# Side-chain swaps in a minibinder against HPr

The target is the phosphocarrier protein HPr from Anaerovibrio, a small protein of the bacterial sugar phosphotransferase system. Its site here is a mostly helical patch with both charged and nonpolar side chains.

Target sequence: MREENFTIINAQGLHARPAGQIAKEARAFKSKITLSVAATGKNSDAKSLMGIMTLQAKKGTVLTVTADGPDEDAAIEKFGGMITSGFGED

Starting binder, 88 residues: SYSVEEANKMLKVIFKVALGLLSKKNRKIVKKIKKKYEKGEINALEGMAQVLKIVKEEMGLDIVKDILGFDFKNAKKIVKKVKKKVKQ

All structures and outcomes here are computed, so any statement about binding is a prediction from a modelled interface, not a measurement.

At the start, binder V17 and L21 rest on target L49, with L21 also against target G20. Binder M59 meets target K24, D62 and I63 meet target R27, and D66 and F70 lie by target residues 48 to 50. Each variant is built on and compared with the best design so far, the template.

## D66Q

What happens when an aspartate in the binder's fourth helix becomes glutamine? The modelled interface improves, and this variant becomes the template.

D66 touches target S48 and hydrogen-bonds to it and to the backbone of target L49 and M50. Q66 instead bonds to the backbone of target K47 and L49. Its longer, neutral amide can both donate and accept hydrogen bonds, which may suit this stretch of backbone.

Other contacts shift too. Binder L21 leaves target L49, and its backbone bonds to target R17. Binder E58 gains a salt bridge to R17 and a bond from its own backbone to target K24.

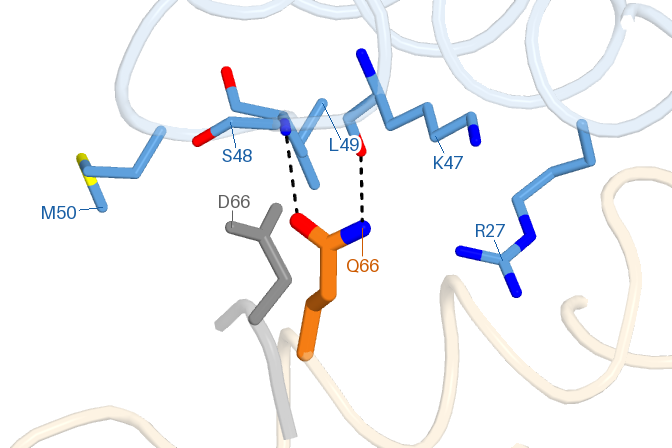
D66Q beside target R27 and K47 to M50, with the old side chain gray, the new one orange and target residues blue, as in every close-up. Dashes in these pictures mark polar contacts in a single prediction; the text goes by what most predictions agree on, which may be fewer bonds.

## I63L

Does it matter whether this fourth-helix residue is isoleucine or leucine? The modelled interface is essentially unchanged, so I63 stays. In the template it lies against target L49, whereas L63 lies against target G20. One nonpolar contact apparently substitutes for another.

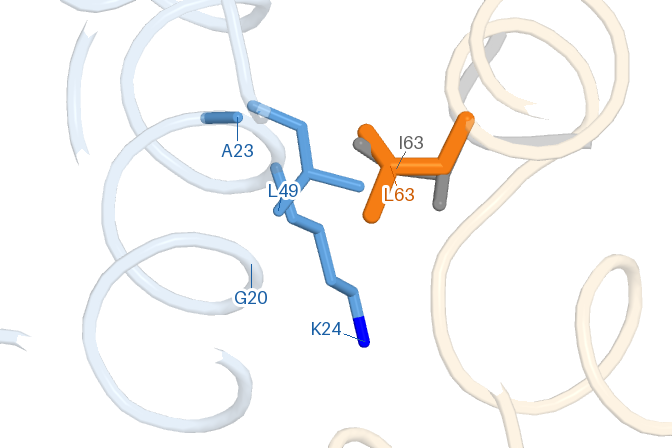
I63L with target G20, A23, K24 and L49.

## F70M

How does methionine fare in place of a binder loop's phenylalanine? It improves the modelled interface and is carried forward. F70 rests on target M50, while M70 has no lasting contact with the target, so the contacts do not explain the gain.

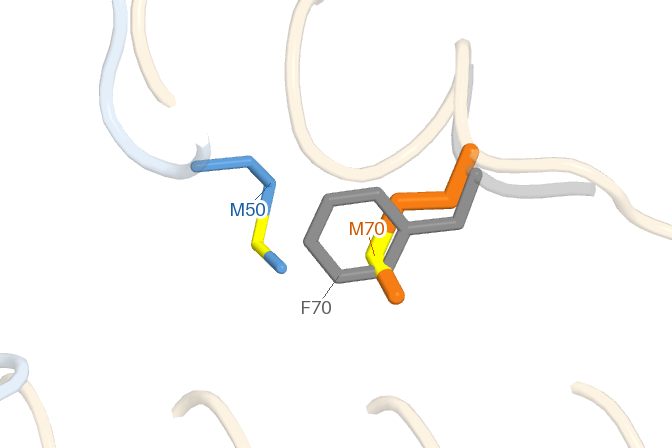
F70M beside target M50.

## M59L

What does leucine do in place of methionine in the binder's third helix? The modelled interface deteriorates sharply, and M59 stays.

M59 sits against target G20, but L59 only grazes target G20, Q21 and K24. Binder L21 gains contact with target A16 and L49, yet both L21 and E58 lose their bonds to target R17. Glycine leaves a helix surface exposed, and the shorter, branched leucine may lack the reach to cover it.

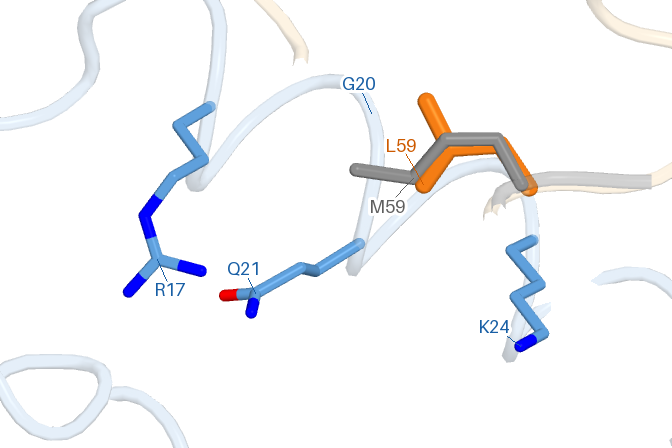
M59L with target R17, G20, Q21 and K24.

## L21D and Q66Y

What follows from aspartate in the binder's first helix and tyrosine in its fourth? The modelled interface deteriorates severely, and neither swap is kept. The variant cannot be placed reliably, so its contacts are unknown. In the template, L21's backbone bonds to target R17 and Q66 to the target backbone. New charge or new bulk could disturb either arrangement.

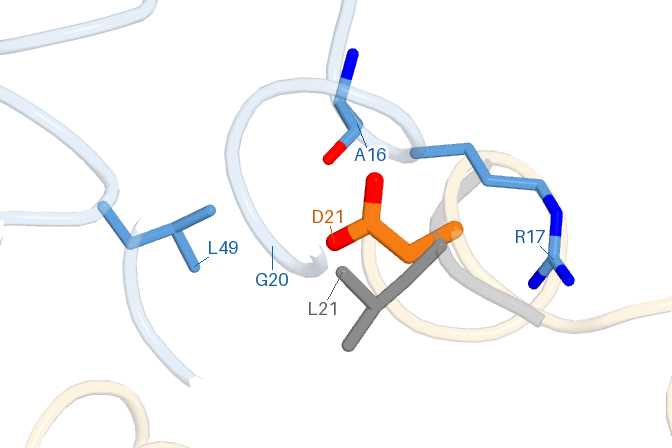
L21D, laid onto the earlier design's pose, with target A16, R17, G20 and L49.

## L21F and E58I

And with phenylalanine at binder position 21 and isoleucine at 58? The template stands, as the modelled interface deteriorates greatly, with no dependable pose. Both original residues bond to target R17. Isoleucine cannot form E58's salt bridge, though the pair does not reveal which swap matters more.

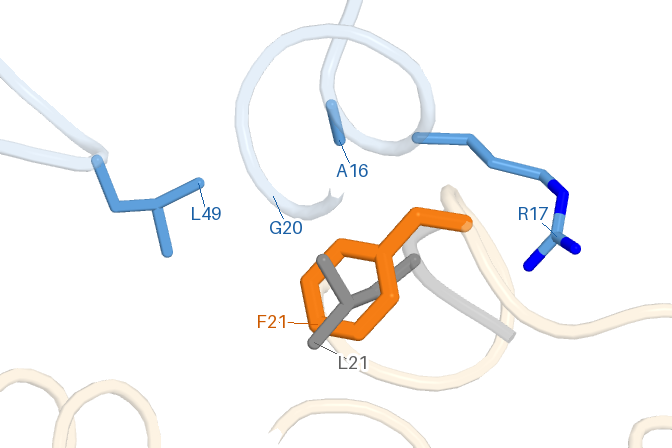
L21F, laid onto the earlier design's pose, with target A16, R17, G20 and L49.

## M59D and D62E

How do two acidic replacements in the binder's third and fourth helices behave? The modelled interface deteriorates badly, no pose is convincing, and both are dropped. Aspartate puts a short, charged group where M59 covers target G20. Glutamate retains the charge D62 offers target R27 but adds length. Either could be responsible.

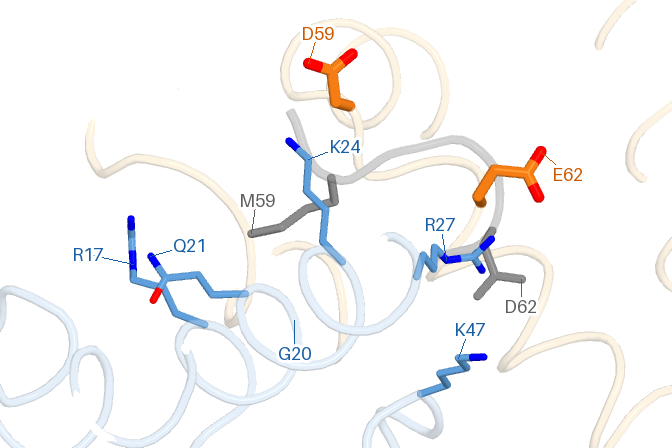
M59D and D62E with target R17, G20, Q21, K24, R27 and K47.

## L21D and M59F

What if aspartate at binder position 21 comes with phenylalanine at 59? The modelled interface deteriorates steeply, leaving the template in place. Without a trustworthy pose, we cannot tell what becomes of L21's backbone bond to target R17 or of position 59's contact with target G20. Neither swap can be judged alone.

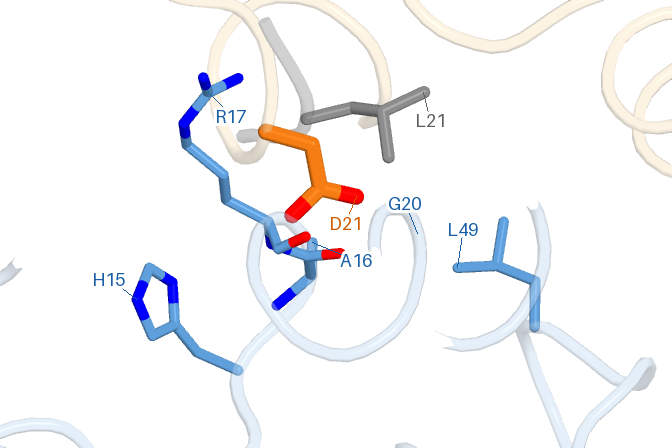
L21D, laid onto the earlier design's pose, with target H15, A16, R17, G20 and L49.

## L22R

What does arginine bring to the loop after the binder's first helix? The modelled interface deteriorates heavily, and L22 stays. The leucine only brushes target R17, and the variant has no reliable placement. Repulsion between arginines is possible, as is the loss of a leucine that shapes the loop.

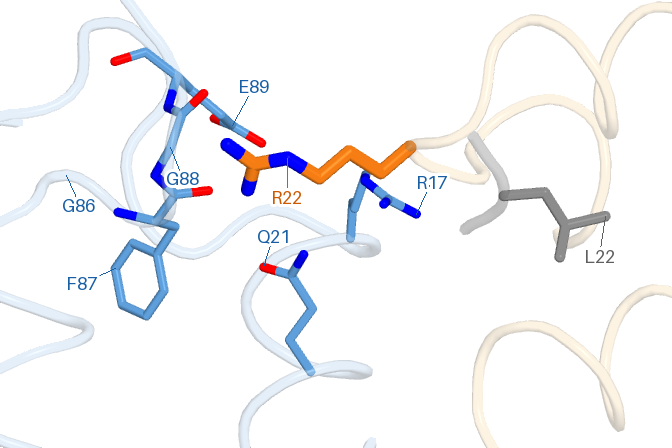
L22R, laid onto the earlier design's pose, with target R17, Q21 and G86 to E89.

## G20Q and K87L

What comes of glutamine in the binder's first helix and leucine in its fifth? The modelled interface improves, and both join the template. Binder position 20 skims target H15, A16 and R17 before and after, while 87 makes no steady contact either way, so the contacts offer no explanation. Replacing glycine may steady the helix, but neither swap is isolated.

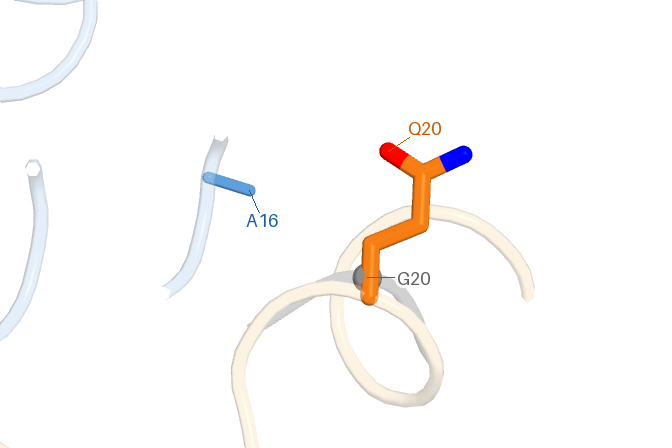
G20Q beside target A16.

## M59G

How does the binder respond to glycine at position 59? Its modelled interface deteriorates drastically, and the swap is set aside. No pose is dependable. Glycine removes the side chain covering target G20 and tends to loosen helices, and either effect could contribute.

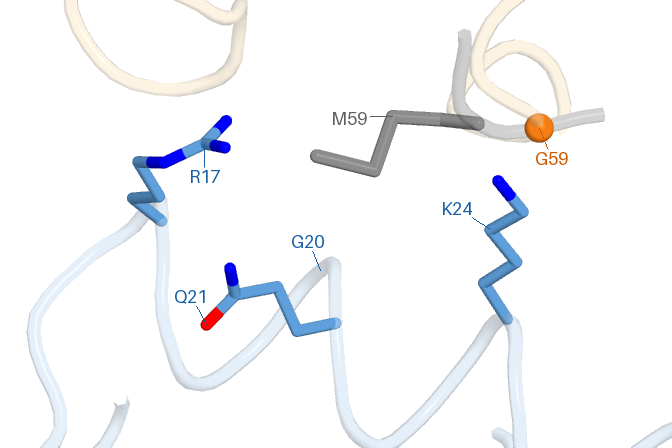
M59G, laid onto the earlier design's pose, with target R17, G20, Q21 and K24.

## L21F

What does phenylalanine at binder position 21 do by itself? The modelled interface deteriorates sharply, with no credible pose, so leucine remains. L21 bonds to target R17 through its backbone, which phenylalanine also has. The side chain evidently matters too, perhaps because leucine's shape holds that backbone in position.

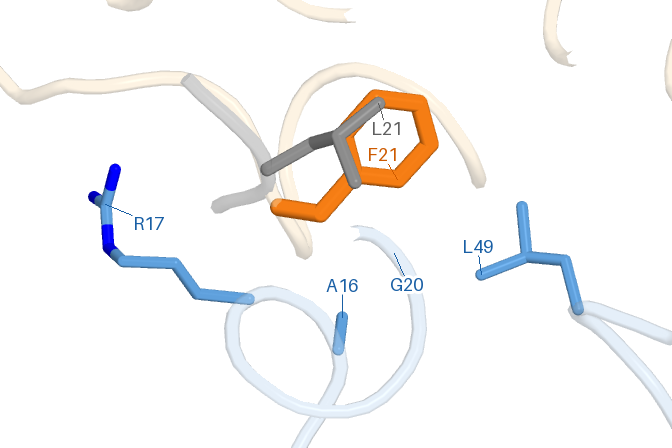
L21F with target A16, R17, G20 and L49.

## L21M and I67Q

What about methionine at binder position 21 with glutamine in the fourth helix? Both are discarded after the modelled interface deteriorates severely and the placement becomes uncertain. Methionine changes the shape behind the backbone bond to target R17, while glutamine puts a polar group where I67 grazes target L49. Their effects cannot be separated.

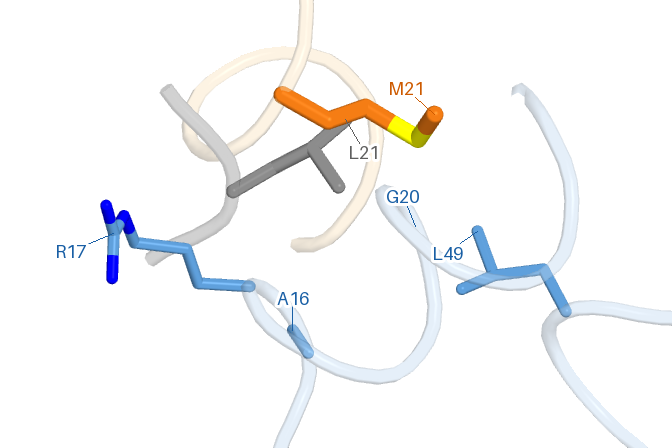
L21M with target A16, R17, G20 and L49.

## Q66L

How does leucine compare with glutamine at binder position 66? The modelled interface deteriorates greatly, and Q66 is retained. The variant has no reliable pose. Leucine is similar in size, but its side chain cannot hydrogen-bond to the backbone of target K47 and L49, which is the likely cost.

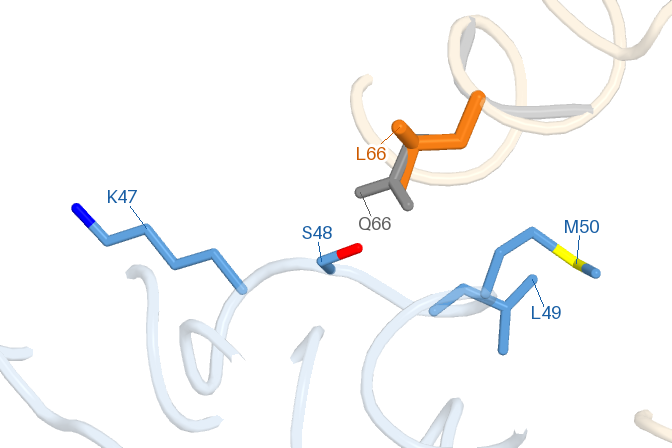
Q66L, laid onto the earlier design's pose, with target K47, S48, L49 and M50.

## S23A and E58Y

What results from alanine in the binder's loop and tyrosine in its third helix? The modelled interface deteriorates badly, without a convincing pose, and the template stands. S23 has only glancing contact with target R17, whereas E58 forms a salt bridge with it. Losing that charge is a plausible cause, though alanine may contribute.

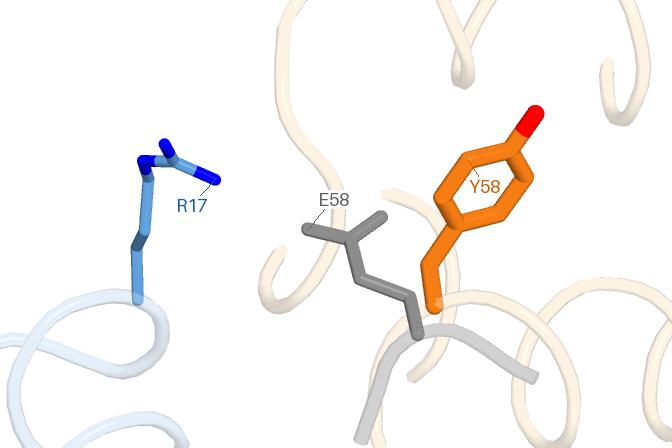
E58Y beside target R17.

## M59F and K77E

What happens with phenylalanine at binder position 59 and glutamate in the fifth helix? The modelled interface improves, and the template takes both.

M59 covers target G20, while F59 extends across target G20, Q21 and K24. A broad ring plausibly suits this exposed helix face. Position 77 has no steady target contact before or after, but its charge reversal could still help, so the credit stays with the pair. The earlier loss with M59F and L21D now points more toward L21D.

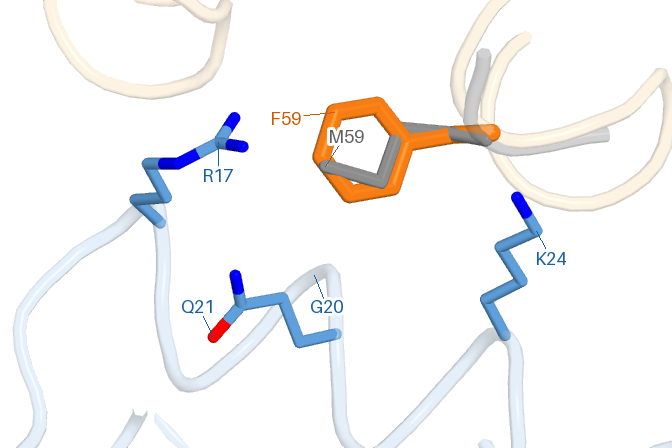
M59F with target R17, G20, Q21 and K24.

## E58Y

What does tyrosine at binder position 58 do alone? The modelled interface deteriorates steeply, so E58 stays. Y58 keeps the backbone bond to target K24 but loses the salt bridge to target R17. Binder L21 also loses its bond to R17, and F59 its contact with K24. The glutamate seems to organize neighboring contacts by holding the arginine.

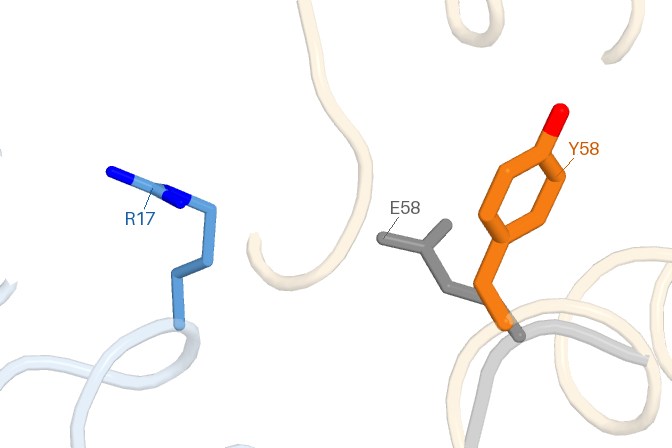
E58Y with target R17.

## L22M

How does methionine fare at binder loop position 22? The modelled interface deteriorates heavily, and the swap is dropped. Both residues merely brush target R17, so the contacts do not account for this. Since neutral methionine and charged arginine both do poorly, leucine's own shape may matter.

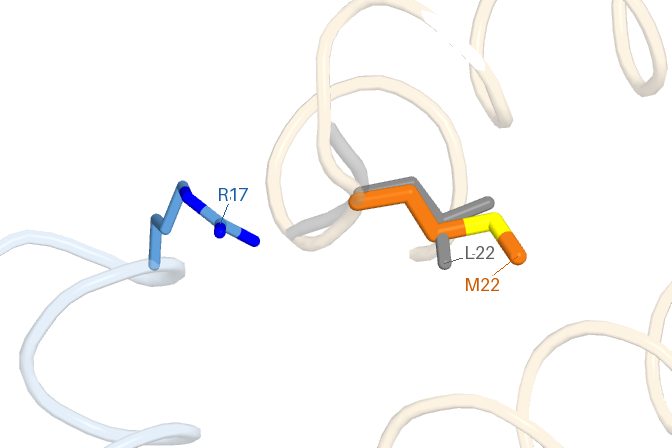
L22M beside target R17.

## D62G

What is the effect of glycine at position 62 in the binder's fourth helix? The modelled interface deteriorates drastically, and D62 remains. The aspartate lies against target R27 and forms a salt bridge with it, while glycine scarcely reaches it. The lost charge pair probably matters, and the helix may also loosen.

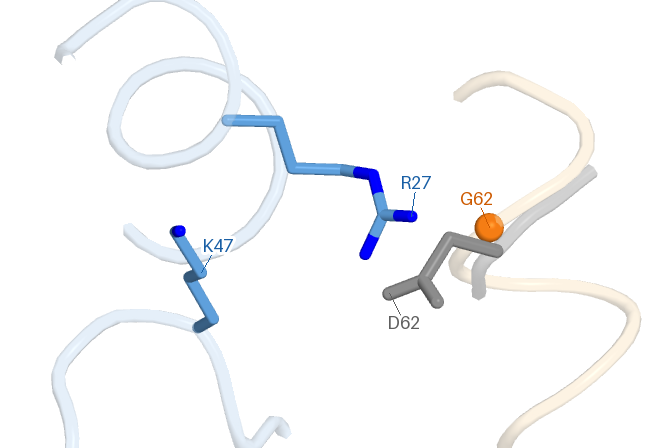
D62G with target R27 and K47.

## What HPr wants from a binder

The best design carries G20Q, M59F, D66Q, F70M, K77E and K87L. Its modelled interface improves greatly on the start and is predicted with confidence.

Final sequence: SYSVEEANKMLKVIFKVALQLLSKKNRKIVKKIKKKYEKGEINALEGMAQVLKIVKEEFGLDIVKQILGMDFKNAKEIVKKVKKKVLQ

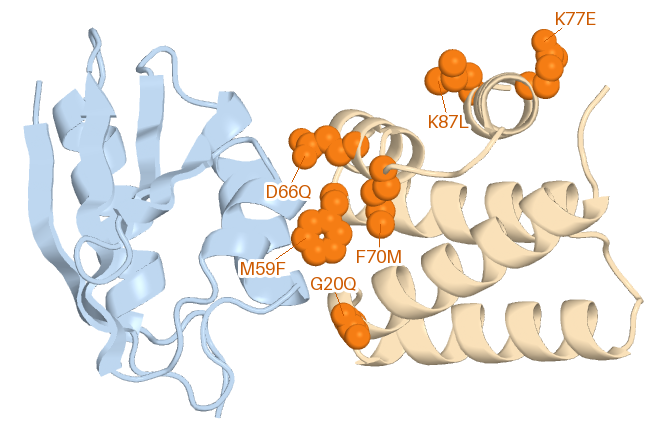
The whole final complex, with the target pale blue, the binder pale orange and side chains that differ from the start as orange spheres.

The predictions favor an acidic partner for each of two target arginines: binder E58 for R17 and binder D62 for R27. Between them, they favor a nonpolar side chain with reach at binder position 59, methionine or the final design's phenylalanine, over target G20. Binder position 63 takes isoleucine or leucine about equally, and position 66 does best with glutamine, whose amide bonds to the backbone of target K47 and L49.

The predictions also favor leucine at binder positions 21 and 22, near target R17, where even other nonpolar residues fare poorly. They argue against removing either acid, shrinking position 59 or putting leucine at 66.